# Shaping a nanobody against phosphoribosylglycinamide formyltransferase

The target is phosphoribosylglycinamide formyltransferase: MKKIAVFASGNGSNFQAIVENSHLGYEVDVLICNRPNAYVLERAKNLGINTYVFDHKKYKDRRIYEREIIEFLKDRDIKLIVLAGYMRLFSEVLLEKYDGRIINLHPSLLPDFPGVRAIEDAYNAKAKEMGVTIFYVDSGIDTGDIIVQEGFVYEDESLEDIEVKIHKLEHELYPKTIKAILEDM

The starting nanobody, numbered sequentially rather than by an antibody scheme, is: QVQLVESGGGLVQPGGSLRLSCAASGFTISKKGMSWVRQAPGEGFEWVSSIDKDGYKEDGDSAKGRFTTSRDDAKNTLYLQMSNLQPEDTGVYYCATDSEEDDYGLFGSWGQGTQVTVSS

Co-folded model of the target and the binder:
């Protein structure tokens, strides 16, 4: 079973969906979290997932904690790094070590609506289609190669209804995409 | 309603200095992490620097040693002091709130940006 590491900073609803769908053919080996009080840690405890917890504010340079993360992961045979609400940019240290093996998710049909208010921005613009993009992480902000996009036609739903649809799509698409990537390795 | 309005951009010669401002309304700037992000012509977005709600600062590689982020809580305003500017610093500079509680990307609300042009 191919192993993944999931990075998260906060609530972790996508992390929970990823773990609950591990029967698709992958193992979540560890959750890596930069906030010692984040709710995602409670999810990991309840799901029986190992955690690596650090406080980025205790480090002078992100390269230092990235080297520590790499050392922690080096004997764990991690095939893919999956960002699920991780709120820190990587330096070249982690990006180069895991080049081509880091993915993230954005709740819009990129390149449209690239900001974190993507759902609200699409709703306010009355976009014809709304959706989710999964992509490889590079040194830019949401600029890496697109792996998959899925969407739906906007039919004049409320913002709250759109948010529910997007979150459901995220929770379905991300685990399937992880499986597909791992099968091609 | 959260609003961020950048100002202070302009044309400057290489080696020059500029101070960018980001006036915030609809929230208290000291209660959120804030960042500066830029976009050069034809490029993607690049993180420049951040200050979190506790006042801790972190700089991107392009900013180290040349740019200083600060905030004035009384004016609800974020600043970027830029020095020794070079042509590669040309671009649109945005301020943004850091994302805090969602499974979404790195930044929350964005301003409209202010243009910085460095040319001889």
């Amino acid at each position: 079973m191919k192993k993944i590491a999931v990075f998260a900073s906060g609530n972790g609803s996508n992390f929970q969906a990823i773990v609950e769908n591990s029967h698709l053919g992958y193992e979540v080996d560890v959750l890596i979290c930069n906030r010692p009080n984040a709710y995602v840690l409670e999810r990991a405890k309840n799901l029986g997932i190992n955690t690596y917890v650090f406080d980025h504010k205790k480090y002078k340079d992100r390269r230092i904690y990235e080297r520590e993360i790499i050392e922690f992961l080096k004997d764990r045979d991690i095939k893919l790094i999956v960002l699920a609400g991780y709120m820190r940019l990587f330096s070249e240290v982690l990006l180069e070590k895991y080049d081509g093996r880091i993915i993230n998710l954005h709740p819009s049909l990129l390149p449209d609506f690239p900001g974190v208010r993507a759902i609200e921005d699409a709703y306010n613009a009355k976009a014809k289609e709304m959706g989710v993009t999964i992509f490889y992480v590079d040194s830019g902000i949401d600029t890496g190669d697109i792996i998959v996009q899925e969407g739906f036609v906007y039919e004049d739903e409320s913002l709250e209804d759109i948010e529910v649809k997007i979150h459901k799509l995220e929770h379905e698409l991300y685990p399937k995409t992880i499986k597909a990537i791992l099968e091609d390795m | 309603q959260v609003q961020l309005v950048e100002s202070g951009g302009g044309l400057v010669q290489p080696g020059g200095s500029l101070r960018l401002s980001c006036a915030a309304s609809g929230f208290t700037i000291s209660k959120k992490g804030m960042s500066w992000v830029r976009q050069a012509p034809g490029e993607g977005f690049e993180w420049v620097s951040s200050i979190d709600k506790d006042g801790y600062k972190e700089d991107g590689d392009s900013a180290k040693g040349r740019f200083t982020t600060s905030r004035d809580d009384a004016k609800n305003t974020l600043y970027l002091q830029m020095s020794n500017l070079q042509p590669e610093d040309t671009g649109v500079y945005y301020c943004a709130t850091d994302s805090e509680e969602d499974d979404y990307g790195l930044f929350g609300s964005w301003g409209q940006g202010t243009q910085v042009t460095v040319s001889s």

All structures and binding outcomes here are computational estimates, and none has been measured.

## The CDR3 loop

The first design makes the change E100K in the binder's CDR3, and it ranks about level with the start. Neither version can be placed reliably on the target, so the charge reversal has no contacts to interpret. The start remains the parent sequence, the best so far, on which the next change is made.

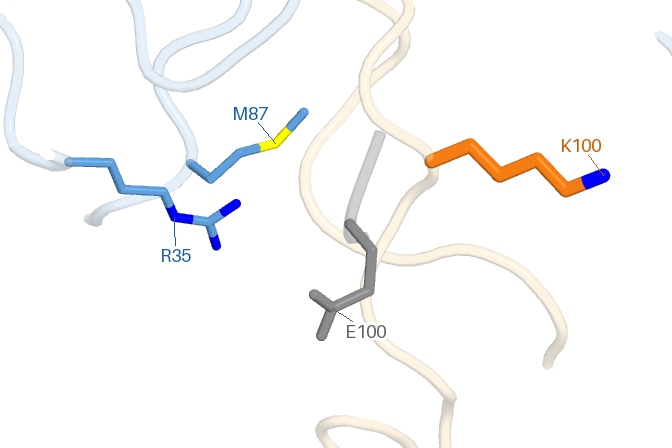
E100K near target Arg35 and Met87, with the old side chain gray, the new one orange and target residues blue. Dashes in these pictures mark polar contacts in a single prediction; only those that persist from model to model count as bonds in the text.

E101L/S109M ranks lower than the parent sequence. An acid and a small polar residue in CDR3 both become hydrophobic, but the binder's placement is still uncertain, so no contact explains the decline. Both changes are dropped.

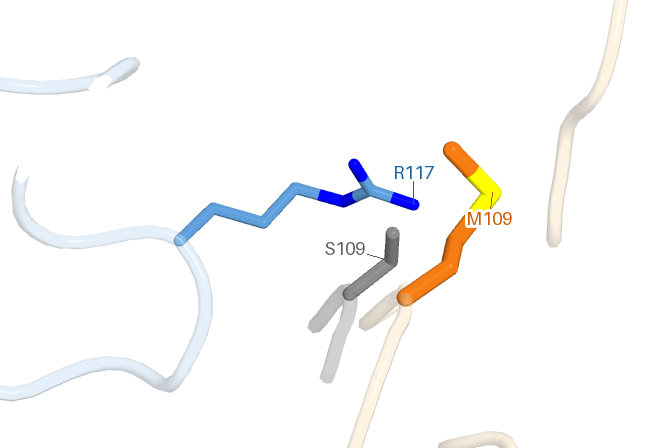
S109M beside target Arg117.

With G108D/S109N, near the end of CDR3, the design is inferior by the score. Replacing glycine generally restricts a backbone, though without a dependable model of the complex the cause stays open. The parent sequence is unchanged.

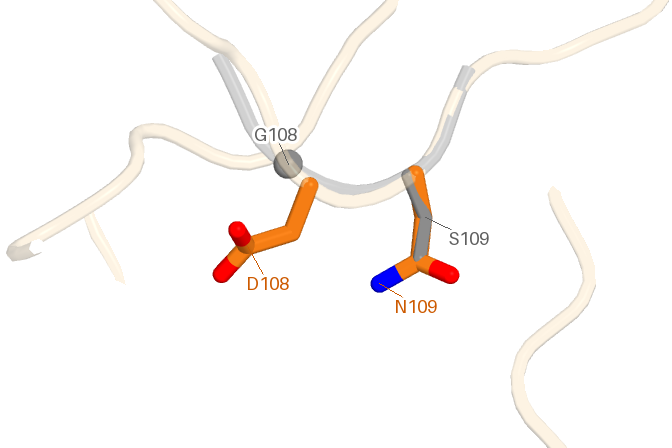
G108D/S109N, with the old binder laid onto the new pose and no target residue near enough to draw.

## CDR2 and CDR3 together

Y56W/F107W puts a tryptophan in each of CDR2 and CDR3, and the result is expected to be a stronger binder. The nanobody now takes a well-defined position. Its Trp56 rests against target Arg88, while its Trp107 lies against target Met87 and Val116 and makes a main-chain hydrogen bond with the Val116 backbone. The larger rings plausibly offer more surface to bury, although neither can be credited alone. This becomes the parent sequence.

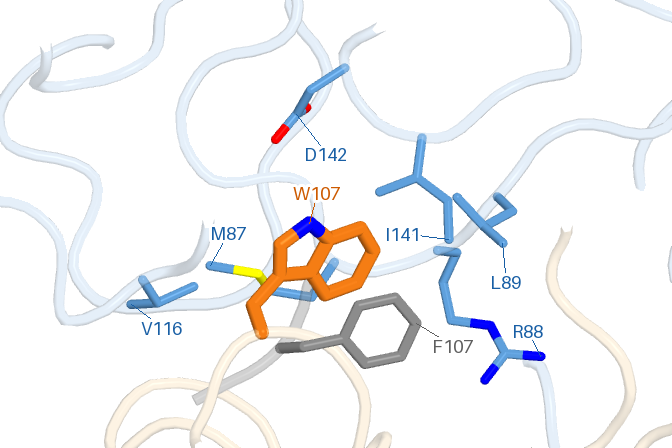
F107W among target Met87, Arg88, Leu89, Val116, Ile141 and Asp142.

The CDR3 pair Y104K/L106I ranks lower and is not kept. In the parent sequence, binder Tyr104 hydrogen-bonds to target Arg62 and leans on Arg88 and Leu89, and binder Leu106 meets target Leu89 and Ile141. After the changes, the placement is uncertain again. A lysine near arginines could be repelled, but the different branching of isoleucine may also matter.

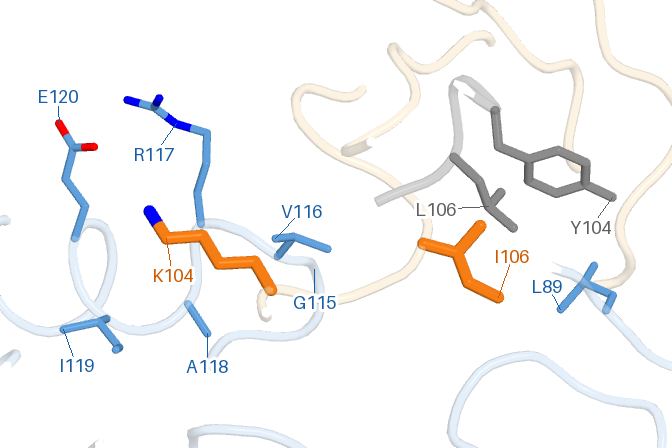
Y104K/L106I laid onto the earlier pose, with target Leu89 and Gly115 through Glu120.

D52E, in CDR2, is superior by the score and is carried forward. Binder Asp52 already forms a salt bridge with target Lys57. Glu52 keeps it, lies against that lysine and adds a hydrogen bond to target His56, probably helped by its longer reach.

The binder also shifts. Its Tyr104 gains contact with target Pro107 and a hydrogen bond to His167, and its Lys53 leaves the like-charged target Lys57, while framework Val37 and Phe45 lose contacts with target Ile141. The benefit may therefore come partly from far beyond the changed residue.

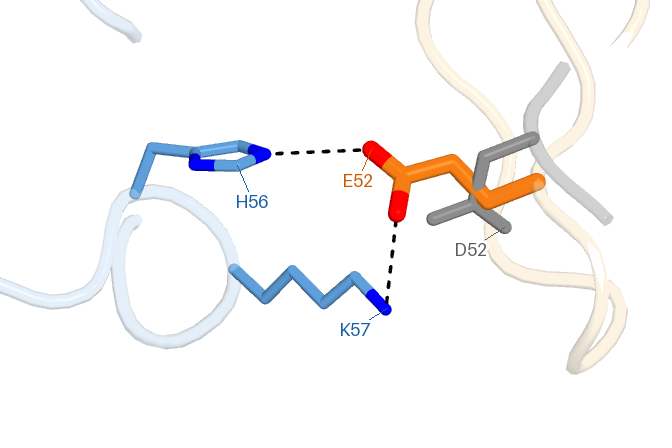
D52E beside target His56 and Lys57.

W56D/W107I is expected to be a much weaker binder. In the parent sequence, Trp56 now covers target His56 and Lys57, and Trp107 sits against target Val116 and Ile141. With both rings gone, no reliable arrangement remains. This suggests that broad aromatic surfaces help seat the binder, and both tryptophans stay.

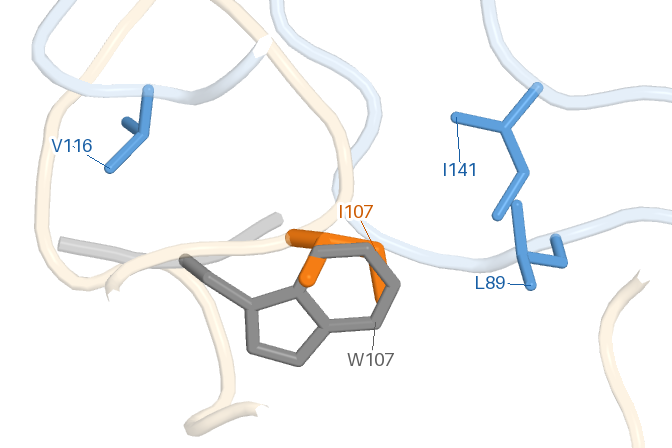
W107I near target Leu89, Val116 and Ile141.

## CDR3 beside target Met87 and Val116

G105F/L106G ranks higher and becomes the parent sequence. Binder Gly105 only grazes target Met87 and Val116, whereas Phe105 settles against Met87 and Leu89. Binder Leu106 gives up its contacts with target Met87, Arg88 and Leu89, leaving a glycine that just brushes Val116. In effect, the hydrophobic side chain moves back one position, where it may fit this nonpolar patch better. Elsewhere, binder Ser109 gains a hydrogen bond to target Arg117, and binder Trp107 loses its packing against Val116.

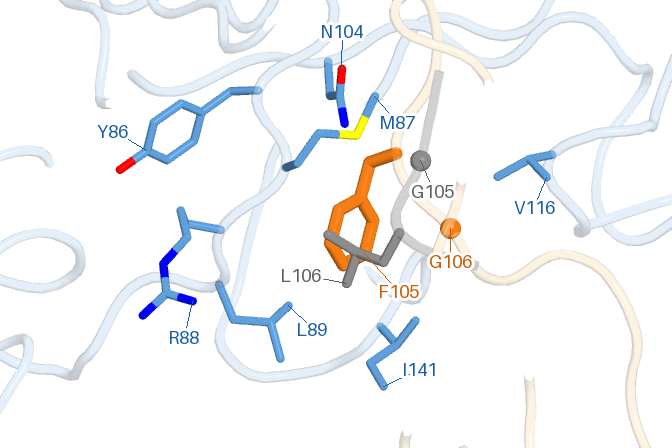
G105F/L106G with target residues including Met87, Arg88, Leu89 and Val116.

On its own, W107F is inferior by the score, so Trp107 stays. Either residue makes the main-chain hydrogen bond with target Val116 and touches target Ile141. The contacts do not explain the difference, though the larger ring may fill the space more fully.

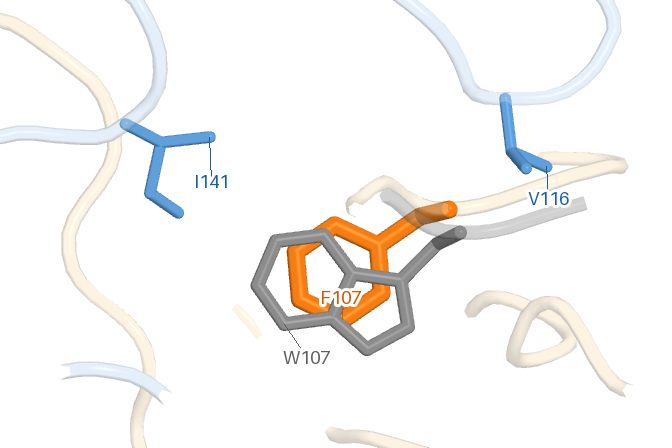
W107F beside target Val116 and Ile141.

D98Y/S99E, at the start of CDR3, is expected to be a stronger binder, and both changes are kept. Binder Asp98 has no consistent partner, but Tyr98 hydrogen-bonds to the backbone of target Met87. Binder Glu99 preserves the serine's contact with target Val116 and adds a salt bridge to Arg117. Longer side chains appear to bring these polar partners within reach, although their shares cannot be separated.

Further along the loop, Glu100 pairs with target Arg35 and Asp103 gains a hydrogen bond to the backbone of target Asn14. Binder Phe105 leaves target Leu89 and meets Ser9.

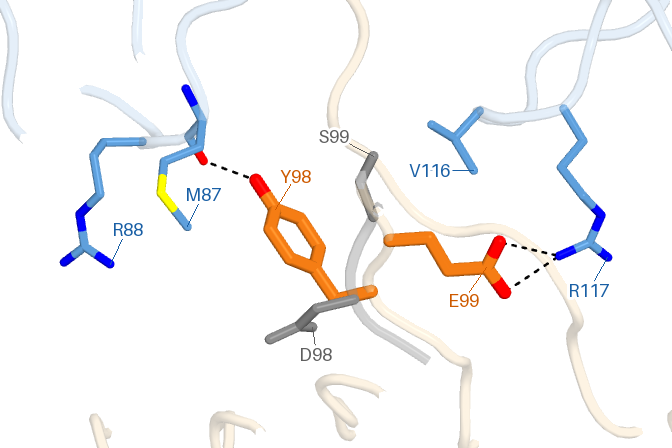
D98Y/S99E with target Met87, Arg88, Val116 and Arg117.

## The middle and end of CDR3

D103Q/F105Y ranks far lower and is discarded. In the parent sequence, Asp103 hydrogen-bonds to the backbone of target Gly12, Ser13 and Asn14. This is the start of a helix, where exposed backbone NH groups typically welcome a negative charge. Neutral Gln103 instead bonds to target Ser13 and His167.

Binder Phe105 nestles among target Ser9, Gly10, Arg35, Gly85 and Met87, whereas Tyr105 lies against Met87 and Leu89. Binder Tyr98 also loses its hydrogen bond. Either change could be responsible, and a new salt bridge from binder Glu52 to target Arg35 does not compensate.

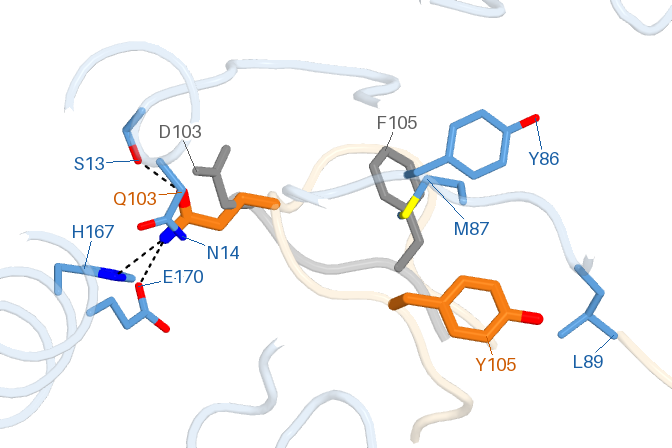
D103Q/F105Y with target residues including Ser13, Asn14, Met87, Leu89 and His167.

W107F, applied to the current parent sequence, is far inferior by the score and is not kept. The main-chain bond to target Val116 and the contact with Ile141 both survive, while binder Phe105 loses touch with target Ser9. Trp107 may help position the rest of the loop, but so small a difference in contacts hardly explains so large a drop.

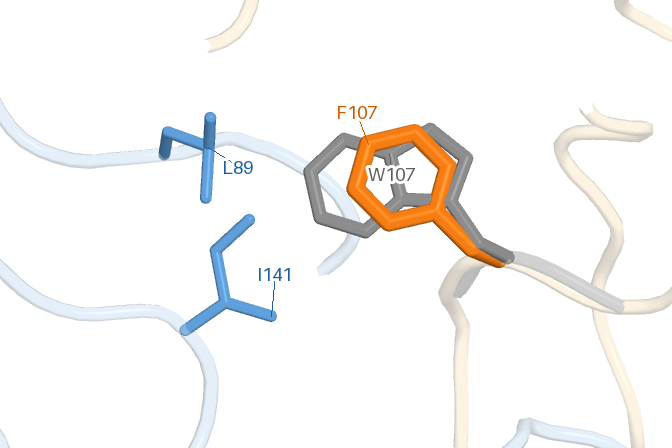
W107F near target Leu89 and Ile141.

The design carrying G106N/W107Y is expected to be a much weaker binder. Binder Asn106 presses on target Val116, which the glycine only skims. Binder Tyr107 keeps the main-chain bond but rests on target Val116 instead of Ile141. The nanobody shifts, gaining contacts with target Arg35 and Asn11 while its Tyr98, Glu99 and Asp103 lose their respective links to the Met87 backbone, Arg117 and the Asn14 backbone. The new contacts seem a poor exchange, and the parent sequence stands.

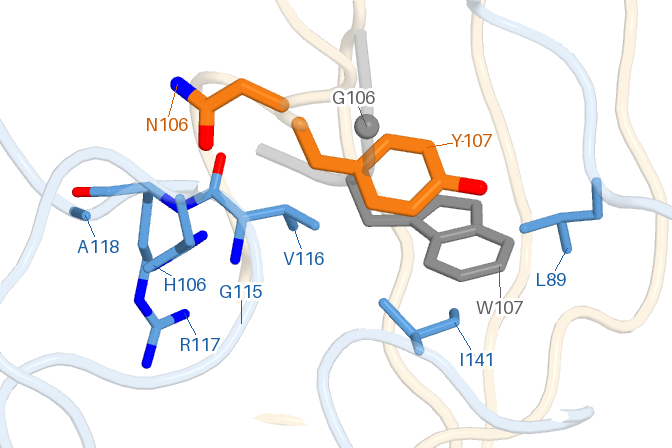
G106N/W107Y with target residues including Val116, Arg117 and Ile141.

Y98S/D103N ranks far lower and is set aside. Binder Ser98 makes no lasting contact where tyrosine reaches the target Met87 backbone. Binder Asn103 leaves the start of the helix and only grazes target Ala84 and Gly85. As the binder moves, its Phe105 loses target Ser9 and Gly85, and its Trp107 loses the bond to Val116. Asparagine is close to aspartate in size, which points to a role for charge, but the accompanying change prevents a clean test.

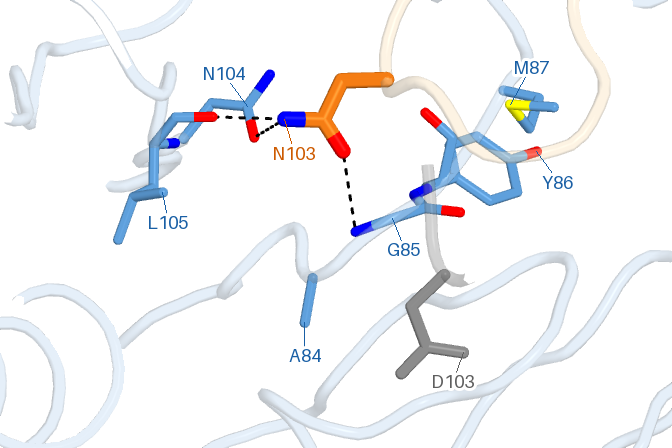
D103N, with the old binder laid onto the new pose, near target residues including Ala84, Gly85 and Met87.

With Y104L/G108N, the design is far inferior by the score, and neither change is kept. Binder Tyr104 lies against target Pro107, His167 and Glu170 and hydrogen-bonds to Glu170. Leucine has neither ring nor hydroxyl, and in the shifted complex it meets target Leu89 instead. Binder Asn108 gains a backbone-mediated hydrogen bond with target Arg117, which glycine scarcely reaches. However, binder Glu99 loses its salt bridge there, and Glu52 and Tyr98 lose hydrogen bonds. Removing the tyrosine plausibly unseats the loop, though the glycine may matter too.

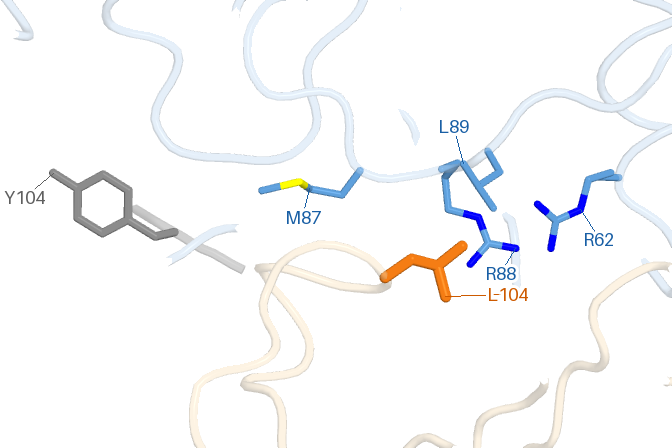
Y104L, with the old binder laid onto the new pose, near target Arg62, Met87, Arg88 and Leu89.

F105Y/G108N ranks far below the parent sequence and is dropped. Binder Tyr105 loses the phenylalanine's close fit around target Ser9 and Gly85, making only glancing contact with target Met87, Asn104, His106 and Val116. Binder Asn108, like the glycine, just skims target Val116 and Arg117. The binder shifts, and its Tyr98, Glu99 and Asp103 each lose a polar link. Both designs with Tyr105 displace the ring, suggesting little room for a hydroxyl, although neither tests it alone.

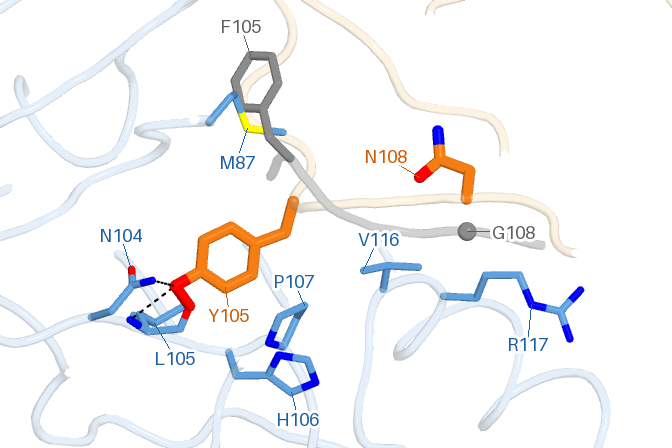
F105Y/G108N with target residues including Met87, Asn104, His106, Val116 and Arg117.

## CDR2 beside target Lys57

D54N is expected to be a much weaker binder, so Asp54 stays. This CDR2 aspartate forms a salt bridge with target Lys57, and with asparagine the nanobody can no longer be placed with confidence. Because this single change nearly preserves shape, the lost charge is the likeliest cause.

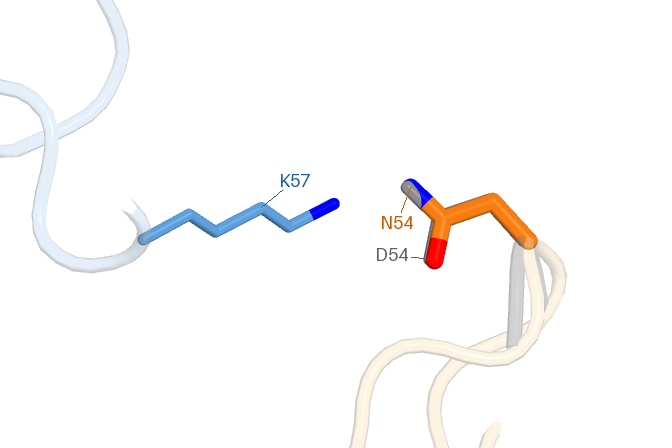
D54N laid onto the earlier pose, beside target Lys57.

## The whole interface

The best design combines D52E/Y56W/D98Y/S99E/G105F/L106G/F107W. It ranks far higher than the start, and its interface is predicted with confidence.

Its sequence is: QVQLVESGGGLVQPGGSLRLSCAASGFTISKKGMSWVRQAPGEGFEWVSSIEKDGWKEDGDSAKGRFTTSRDDAKNTLYLQMSNLQPEDTGVYYCATYEEEDDYFGWGSWGQGTQVTVSS

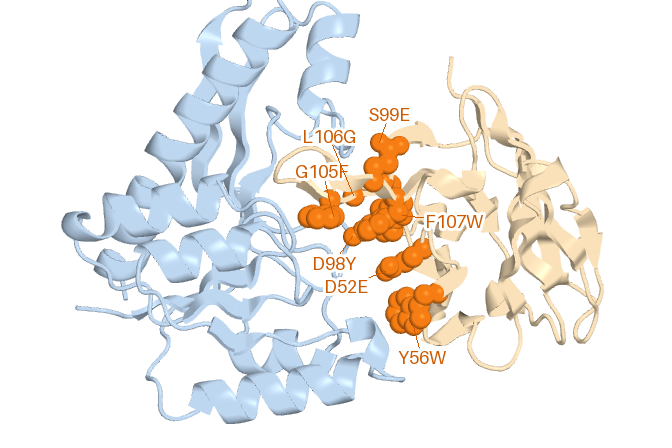
The final complex, with the target pale blue, the binder pale orange and side chains that differ from the start as orange spheres.

The predictions favor a binder that meets this target's basic residues with acids. In CDR2, Glu52 and Asp54 pair with target Lys57, and Glu58 with target Arg62 and Arg88. In CDR3, Glu99 and Glu100 pair with target Arg117 and Arg35, respectively, while Asp103 caps the target helix beginning at Ser13. The unchanged framework also contributes, with Trp47 against target Arg62 and Leu89, and Asp61 paired with target Arg63.

They also favor particular aromatic residues on the binder: Trp56 over target His56 and Lys57, Tyr98 reaching the Met87 backbone, Tyr104 beside His167 and Glu170, Phe105 between Ser9 and Met87, and Trp107 against Ile141. Glycines at binder positions 106 and 108 may help the loop adopt this arrangement, though neither is tested alone.

The clearest things to avoid, by these predictions, are neutralizing binder Asp54 and shrinking Trp107, since single changes support both. Paired changes also argue against a neutral amide at binder position 103, leucine or lysine at 104, and tyrosine at 105. In these models, even a conservative change can cost contacts elsewhere in the loop, so each needs to be judged across the whole interface.